How do you grip a helical surface whose greasy patches are broken up by charges of both signs, with a strand edge alongside? That was the problem posed by this plasmid stabilization protein from Gammaproteobacteria. A binder needs nonpolar side chains for the patches, correctly signed charges between them, and a good fit at the strand. The starting point was a 70-residue helical minibinder.

All structures and outcomes here came from computation, not from measurement, and whether any of these designs really binds is unknown.

Target sequence: MQIEWLGKALNNLEEEISYIANDDPETARVVLQRIHDSLVLLRDNPALGQPGRIHGTRELIVPNTRYLIPYRVKPQIQQIQILRLFHTSRKLPKRW

Starting binder sequence: QHEEEEERILEALFALLRFFAEIAEILRELFIENGGDGEDPDEQIRRFYRLFDFFIRHFARYVRRYAAAL

Folding the sequences together gives this model.
């Protein structure tokens, strides 16, 4: 399946990674790599995440990070939509 | 000895280049190949360069430090 990032999810990724990279570029690289590796697995296994808090979504926990990736599978168009990227130390919004 | 120090400097430079090459490949995949639905190509490229610039600024500091040690 093909990964498609929503614009808001790309904004989340850019904000989180730039925040880390400003002080600790090696940690930023590690986090980027872990996010990337998790999405490679998700592409091959769309059900990898848990059932999400919003109906029709799933949530992928990125191992060894504090990041959570809500996503949606659209099997008819062979697409996995990355909806957001959340840092779990922040209160997750009920609606996003 | 000078030869051992030069070798360490070269190894550090190659490690930094590998670091940036890995980051560039990840960012290319995330922002350019898998860019958001409806996002124009110029915005995809701007995201890539904005984030990559944070890593580049760190590299420039390391290069100046090693050059001063020579």
């Amino acid at each position: 399946m093909q990964i498609e990032w929503l614009g808001k999810a790309l904004n989340n990724l850019e904000e989180e990674i730039s925040y880390i990279a400003n002080d600790d570029p090696e940690t930023a690289r590690v986090v980027l790599q872990r996010i990337h590796d998790s999405l490679v697995l998700l592409r091959d296994n769309p059900a990898l995440g848990q059932p999400g808090r919003i109906h029709g979504t799933r949530e992928l926990i990125v191992p060894n990070t504090r990041y959570l990736i809500p996503y949606r599978v659209k099997p008819q168009i062979q697409q996995i939509q990355i909806l957001r990227l959340f840092h779990t130390s922040r209160k997750l919004p009920k609606r996003w | 000895q000078h030869e051992e120090e030069e070798e360490r400097i070269l190894e550090a430079l190659f490690a930094l280049l590998r670091f940036f090459a890995e980051i560039a490949e990840i960012l290319r995949e995330l922002f350019i190949e898998n860019g958001g639905d409806g996002e124009d190509p110029d915005e995809q490229i701007r995201r890539f360069y904005r984030l990559f610039d944070f890593f580049i600024r760190h590299f420039a500091r390391y290069v100046r430090r090693y050059a001063a040690a020579l």

In the starting model, binder helix 1 (Phe19 to Phe31) ran along target residues from Pro25 to His36 and reached Leu10, Leu13 and Trp5. The binder loop at Gly36 and Asp37 met target strand residues Glu4 and Trp5. Binder helix 2 (Arg47 to His58) covered target Leu10 through Pro25. Each variant below was built on the best design so far, "the parent".

### Positions 26, 51 and 57

Looked at Ile26→Val/Leu51→Arg/Arg57→Lys first. Predicted call: reduces binding. The parent stayed as it was. Binder Ile26 had packed against target Leu32 and Gln33, and binder Leu51 against target Ile17 and Ser18, while Arg57 had no steady contact. The variant's pose was too uncertain to read new contacts from. My inference is that a charged Arg51 suited the nonpolar Ile17 poorly, but the three mutations weren't separated.

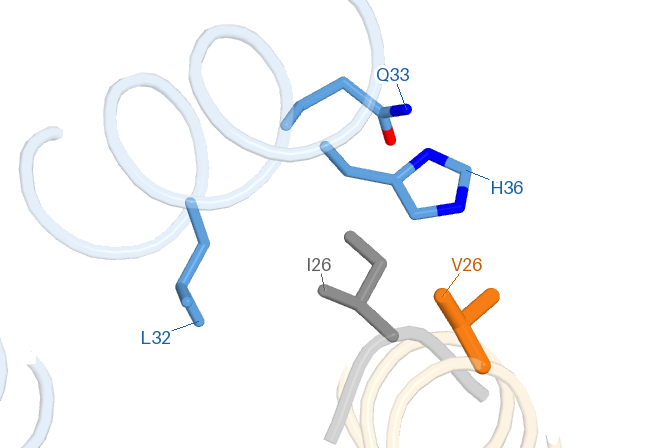
Close-up of Ile26→Val, laid onto the earlier design's pose, with the old side chain in gray, the new one in orange and target Leu32, Gln33 and His36 in blue. Each close-up shows one of several predicted models, with close polar atoms joined by dashes; the description keeps to bonds found in a majority of the models.

### Positions 29, 51 and 58

The Glu29→Gln/Leu51→Met/His58→Phe variant was predicted to underperform the parent, which was kept. Before the change, binder Glu29 hydrogen-bonded to target His36, Leu51 packed on Ile17 and Ser18, and His58 rested on Pro25. Again the model gave no trustworthy placement for the replacements. Gln29 gave up a negative charge beside His36, which may have hurt, though any of the three could be responsible.

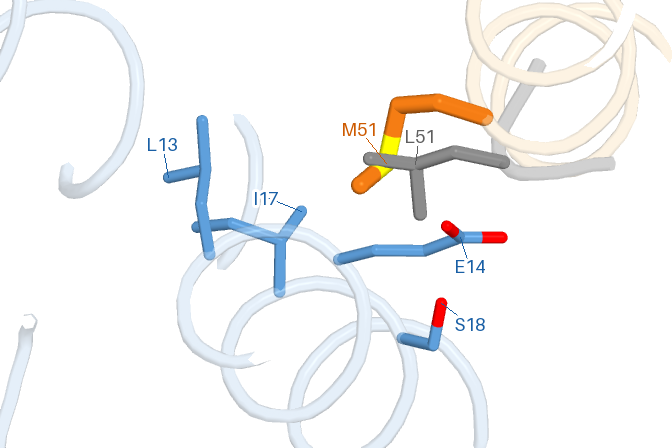
Close-up of Leu51→Met with target Leu13, Glu14, Ile17 and Ser18.

### Positions 31 and 36

The predicted effect of Phe31→Leu/Gly36→Pro on binding, judged against the parent, was an improvement, so this variant became the new parent. Binder Phe31 had packed on target Leu10 and Leu13; Leu31 kept only Leu10. Gly36 had shared a backbone-to-backbone hydrogen bond with target Trp5. Pro36 lost that but packed against Trp5, Leu6 and Leu10. The likely gain was nonpolar surface in the loop, where glycine had no side chain to offer. The pair was tested together, so neither mutation earns sole credit.

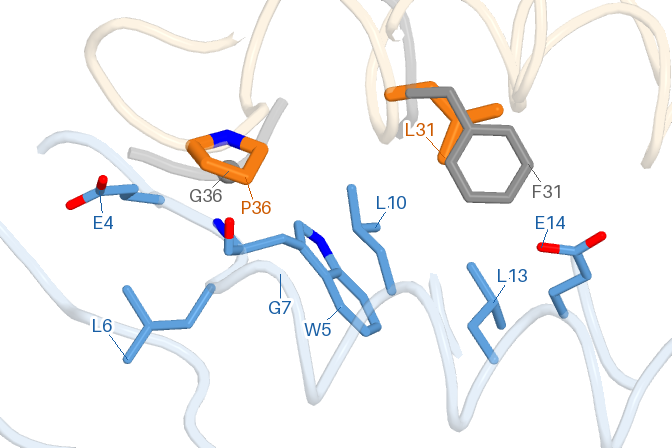
Close-up of Gly36→Pro and Phe31→Leu with target Glu4, Trp5, Leu6, Gly7, Leu10, Leu13 and Glu14.

### Positions 16 and 39

Looked at Leu16→Ala/Glu39→Met next. Predicted call: does nothing to binding, so the parent was retained. Neither original binder residue had a steady target contact. Ala16 made none either, and Met39 only grazed target Leu10. Elsewhere, binder Phe55 picked up Ala21 and Leu32 while Leu31 let go of Leu10. With so little contact at the mutated positions, a flat result was unsurprising.

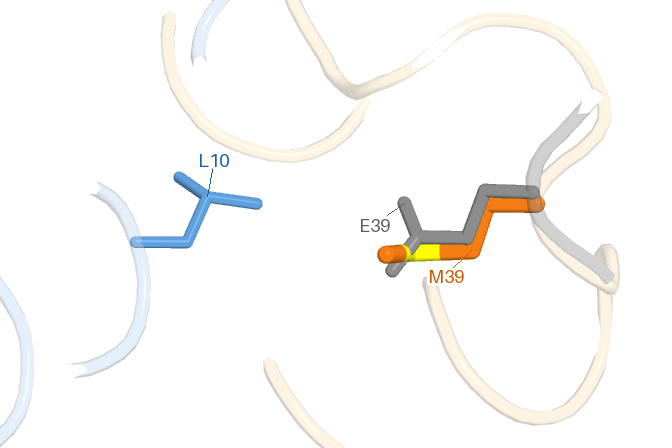
Close-up of Glu39→Met with target Leu10.

### Positions 30, 45 and 55

The Leu30→Ile/Ile45→Glu/Phe55→Leu variant was predicted to outperform the parent and replaced it. Binder Leu30 had packed on target Trp5; Ile30 reached both Trp5 and Leu13. Position 45 touched nothing before or after. Phe55 had packed on Ile17, Ala28 and Arg29, whereas the smaller Leu55 kept only Ile17. Nearby, Phe54 gained Ala21 and Phe59 gained Pro25. The extra nonpolar contact from Ile30 may have helped, but the three mutations came as a set.

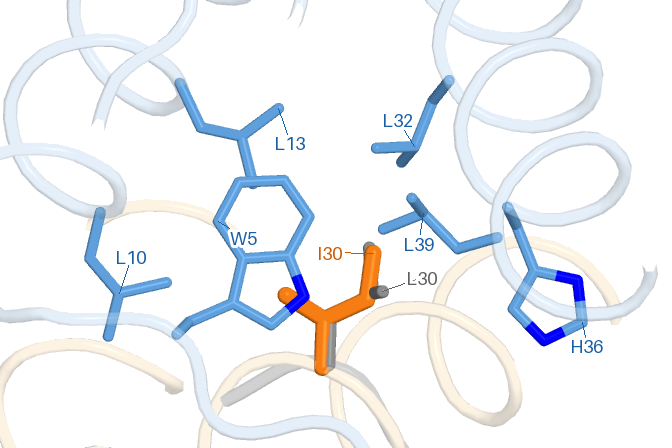
Close-up of Leu30→Ile with target Trp5, Leu10, Leu13, Leu32, His36 and Leu39.

### Positions 37 and 50

The predicted effect of Asp37→His/Arg50→Tyr on binding, judged against the parent, was a reduction, and the parent stood. Binder Asp37 sat close to target Glu4, a like-charge pairing, yet its backbone hydrogen-bonded to Glu4 and it also hydrogen-bonded to Gln79. His37 kept those hydrogen bonds and removed the like charge. Arg50 had formed a salt bridge with target Glu14; Tyr50 could only pack there. Losing that charge pair is a plausible cause, though not an isolated one.

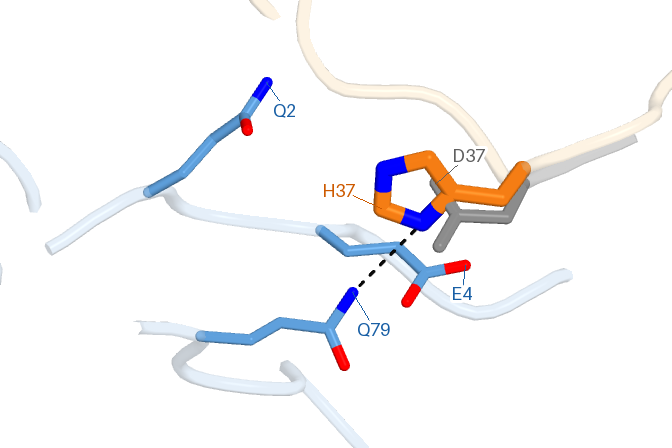
Close-up of Asp37→His with target Gln2, Glu4 and Gln79.

### Positions 58 and 62

Looked at His58→Gln/Tyr62→Met. Predicted call: enhances binding. This became the new parent. Binder His58 had packed on target Ala21, Asn22 and Pro25 and hydrogen-bonded to Asn22. Gln58 kept Ala21 and Pro25 but lost Asn22. Tyr62 had only brushed Pro25, while Met62 packed firmly on it. Nonpolar Met62 against Pro25 may have outweighed the lost hydrogen bond, but the two mutations were not tested apart.

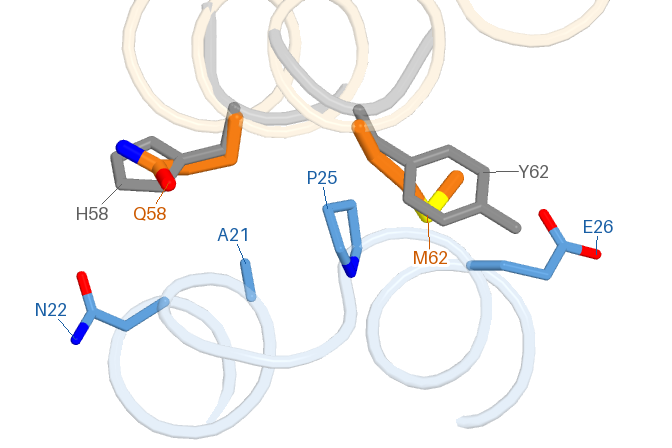
Close-up of His58→Gln and Tyr62→Met with target Ala21, Asn22, Pro25 and Glu26.

### Position 54

The Phe54→Val variant's predicted binding paralleled the parent's, and the parent was kept. This was a single mutation, so the reading is clean. Binder Phe54 had packed on target Ser18, and Val54 did too. Around it, Arg47 formed a salt bridge with Glu14, Leu51 regained Ile17 and Leu55 gained Ala21. Those additions brought no predicted advantage, and the contacts don't say why.

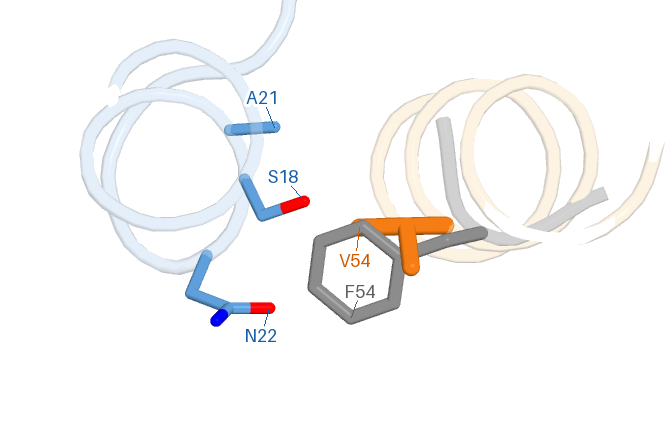
Close-up of Phe54→Val with target Ser18, Ala21 and Asn22.

### Position 19

The predicted effect of Phe19→Ala on binding, judged against the parent, was an improvement, and the variant became the parent. Binder Phe19 had packed on target Pro25 and Arg29; Ala19 hardly reached Arg29. Binder Phe59 gained contact with Glu26. As the only mutation, Ala19 gets the credit, but the contacts alone don't explain why shedding a large aromatic helped.

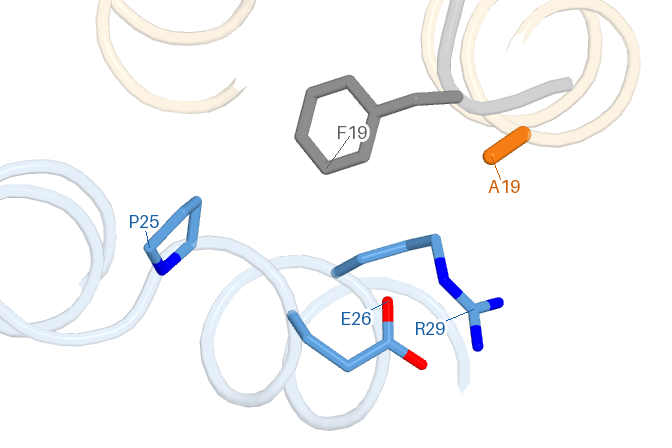
Close-up of Phe19→Ala with target Pro25, Glu26 and Arg29.

### Positions 16 and 37

Looked at Leu16→Ala/Asp37→Ser. Predicted call: reduces binding. The parent stayed. Ala16 merely skimmed target Pro25. Ser37 kept the backbone hydrogen bond to Glu4, added a side-chain one, and removed the like charge, but lost the hydrogen bond to Gln79. Farther off, binder Glu29 lost its hydrogen bond to His36 and Ile30 lost Leu13. The missing Gln79 bond may have mattered; Leu16→Ala had looked neutral earlier alongside another mutation.

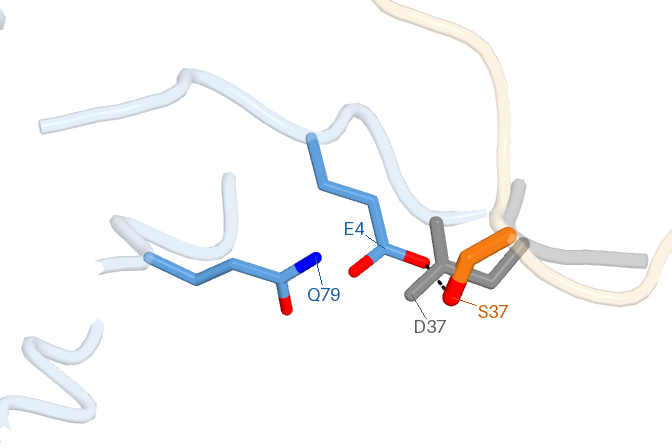
Close-up of Asp37→Ser with target Glu4 and Gln79.

### Positions 33 and 54

The Glu33→Arg/Phe54→Val variant was predicted to underperform the parent, which was retained. Position 33 had no steady target contact with either residue. Val54 packed on target Ala21 instead of Ser18. Binder Glu22 lost its salt bridge with target Arg29, and Glu29 its hydrogen bond to His36. Since Phe54→Val alone had been neutral in an earlier parent, suspicion falls on the charge reversal at 33, without proof.

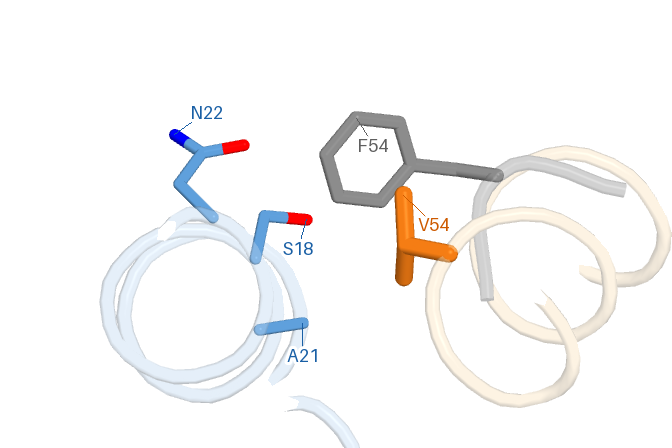
Close-up of Phe54→Val, made alongside Glu33→Arg, with target Ser18, Ala21 and Asn22.

### Positions 27, 37 and 42

The predicted effect of Leu27→Met/Asp37→Ser/Asp42→Glu on binding, judged against the parent, was a reduction, so nothing was carried forward. Binder Met27 kept target Leu32 and added Leu13. Position 42 made no steady contact either way. Ser37 again lost the hydrogen bond to Gln79, while Leu55 lost Ile17 and Gln58 lost Ala21. The lost polar contact at 37 is a reasonable suspect, but the mutations remain entangled.

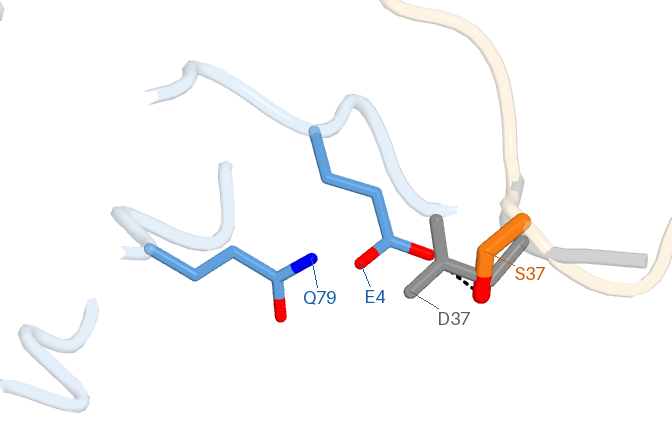
Close-up of Asp37→Ser, made alongside changes at 27 and 42, with target Glu4 and Gln79.

### Positions 31 and 54

Looked at Leu31→Ile/Phe54→Ile. Predicted call: reduces binding. The parent was kept. Binder Leu31 had packed on target Leu10, and Ile31 held nothing steadily. Ile54 kept Ser18 and added Ala21. Binder Glu22 lost its salt bridge with Arg29, and Asp37 its hydrogen bond to Gln79. Losing nonpolar contact with Leu10 probably hurt, though the pair doesn't isolate it.

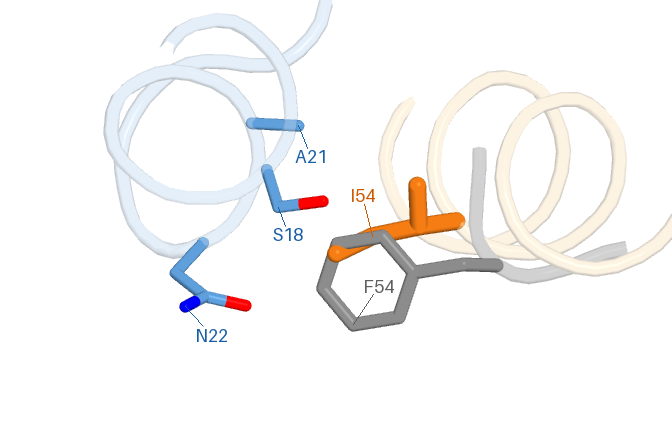
Close-up of Phe54→Ile with target Ser18, Ala21 and Asn22.

### Positions 29 and 54

The Glu29→Asp/Phe54→Leu variant was predicted to underperform the parent, which remained in place. Binder Glu29 had hydrogen-bonded to target His36 and formed a salt bridge with Arg43. Asp29 kept the first and lost the second; its shorter side chain may be why. Leu54 still packed on Ser18. The salt bridge between binder Glu22 and target Arg29 also vanished, so blame can't be assigned to one mutation.

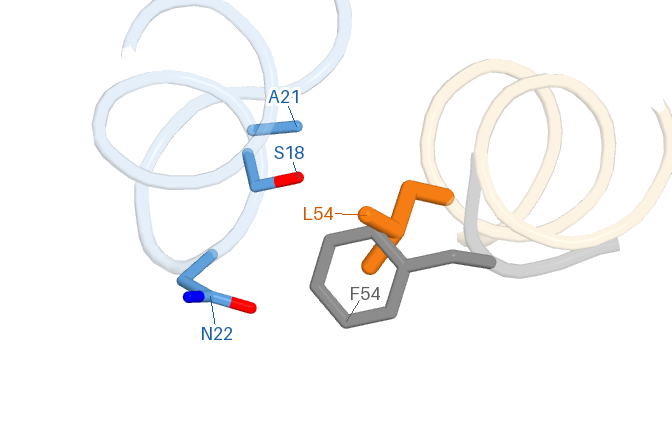
Close-up of Phe54→Leu with target Ser18, Ala21 and Asn22.

### Positions 26 and 36

The predicted effect of Ile26→Leu/Pro36→Ala on binding, judged against the parent, was a large reduction, and the parent stayed. Binder Leu26 kept the contacts Ile26 had made with target Leu32, Gln33 and His36. Ala36 lost Pro36's packing on Leu6 and Leu10. The whole binder also shifted, breaking backbone hydrogen bonds from Asn34 to Trp5 and from Asp37 to Glu4. The smaller nonpolar surface at 36 is the likelier culprit, but this was a double mutation.

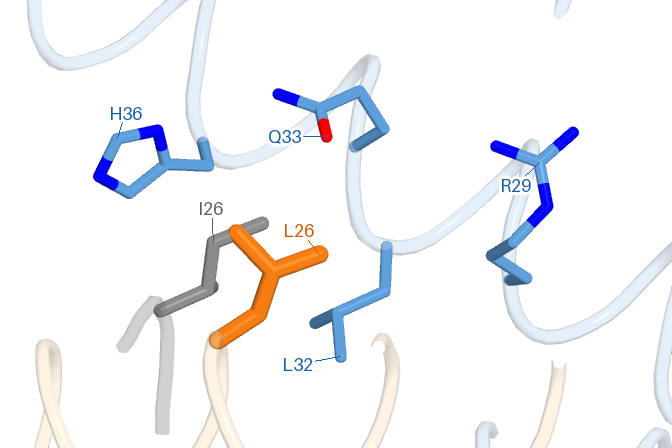
Close-up of Ile26→Leu with target Arg29, Leu32, Gln33 and His36.

### Position 30

Looked at Ile30→Ala by itself. Predicted call: reduces binding, by a wide margin. The parent was kept. Binder Ile30 had packed on target Trp5 and Leu13; Ala30 held only Trp5. Phe59 also lost Glu26. With one mutation made, the side chain at 30 is clearly implicated in the prediction, most likely because alanine offers less nonpolar surface.

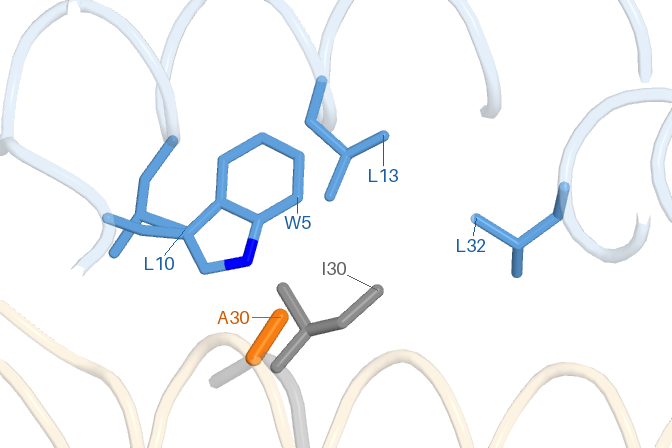
Close-up of Ile30→Ala with target Trp5, Leu10, Leu13 and Leu32.

### Where it ended up

The best design was therefore the parent set by Phe19→Ala, which also carried Leu30→Ile, Phe31→Leu, Gly36→Pro, Ile45→Glu, Phe55→Leu, His58→Gln and Tyr62→Met. It was predicted to bind far better than the starting design.

Final binder sequence: QHEEEEERILEALFALLRAFAEIAEILREILIENGPDGEDPDEQERRFYRLFDFLIRQFARMVRRYAAAL

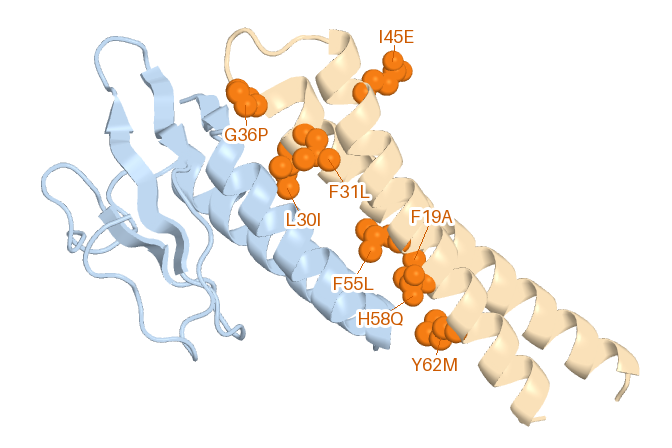
The whole final complex, with the target in pale blue, the binder in pale orange and side chains that differ from the start as orange spheres.

### What this target wants from a binder

The predictions favor a mid-sized nonpolar core on binder helix 1. Ile30, against target Trp5 and Leu13, has the firmest support, because cutting it to alanine alone was very costly. Leu31 against Leu10 and Ile26 against Leu32 also look worth keeping, though their alternatives were tested only in combinations. At 19, small alanine was favored over phenylalanine in a clean test.

In the loop, Pro36 against Leu6 and Leu10 looks valuable, and Asp37 looks worth keeping despite its closeness to target Glu4: histidine and serine there appeared only in losing combinations.

Charges should answer the target's own. Binder Glu29 faces His36 and Arg43, Arg50 faces Glu14, and Glu22 faces Arg29, although position 22 was never varied. On helix 2, the predictions support Leu51 and Leu55 near Glu14 and Ile17, with Gln58 and Met62 by Pro25. Phe54 tolerated valine once, and no smaller replacement improved on it.

What to avoid, as far as these predictions go: shrinking Ile30, a bulky aromatic at 19, and, more tentatively, trimming Pro36 or giving up the charges at 29 and 50.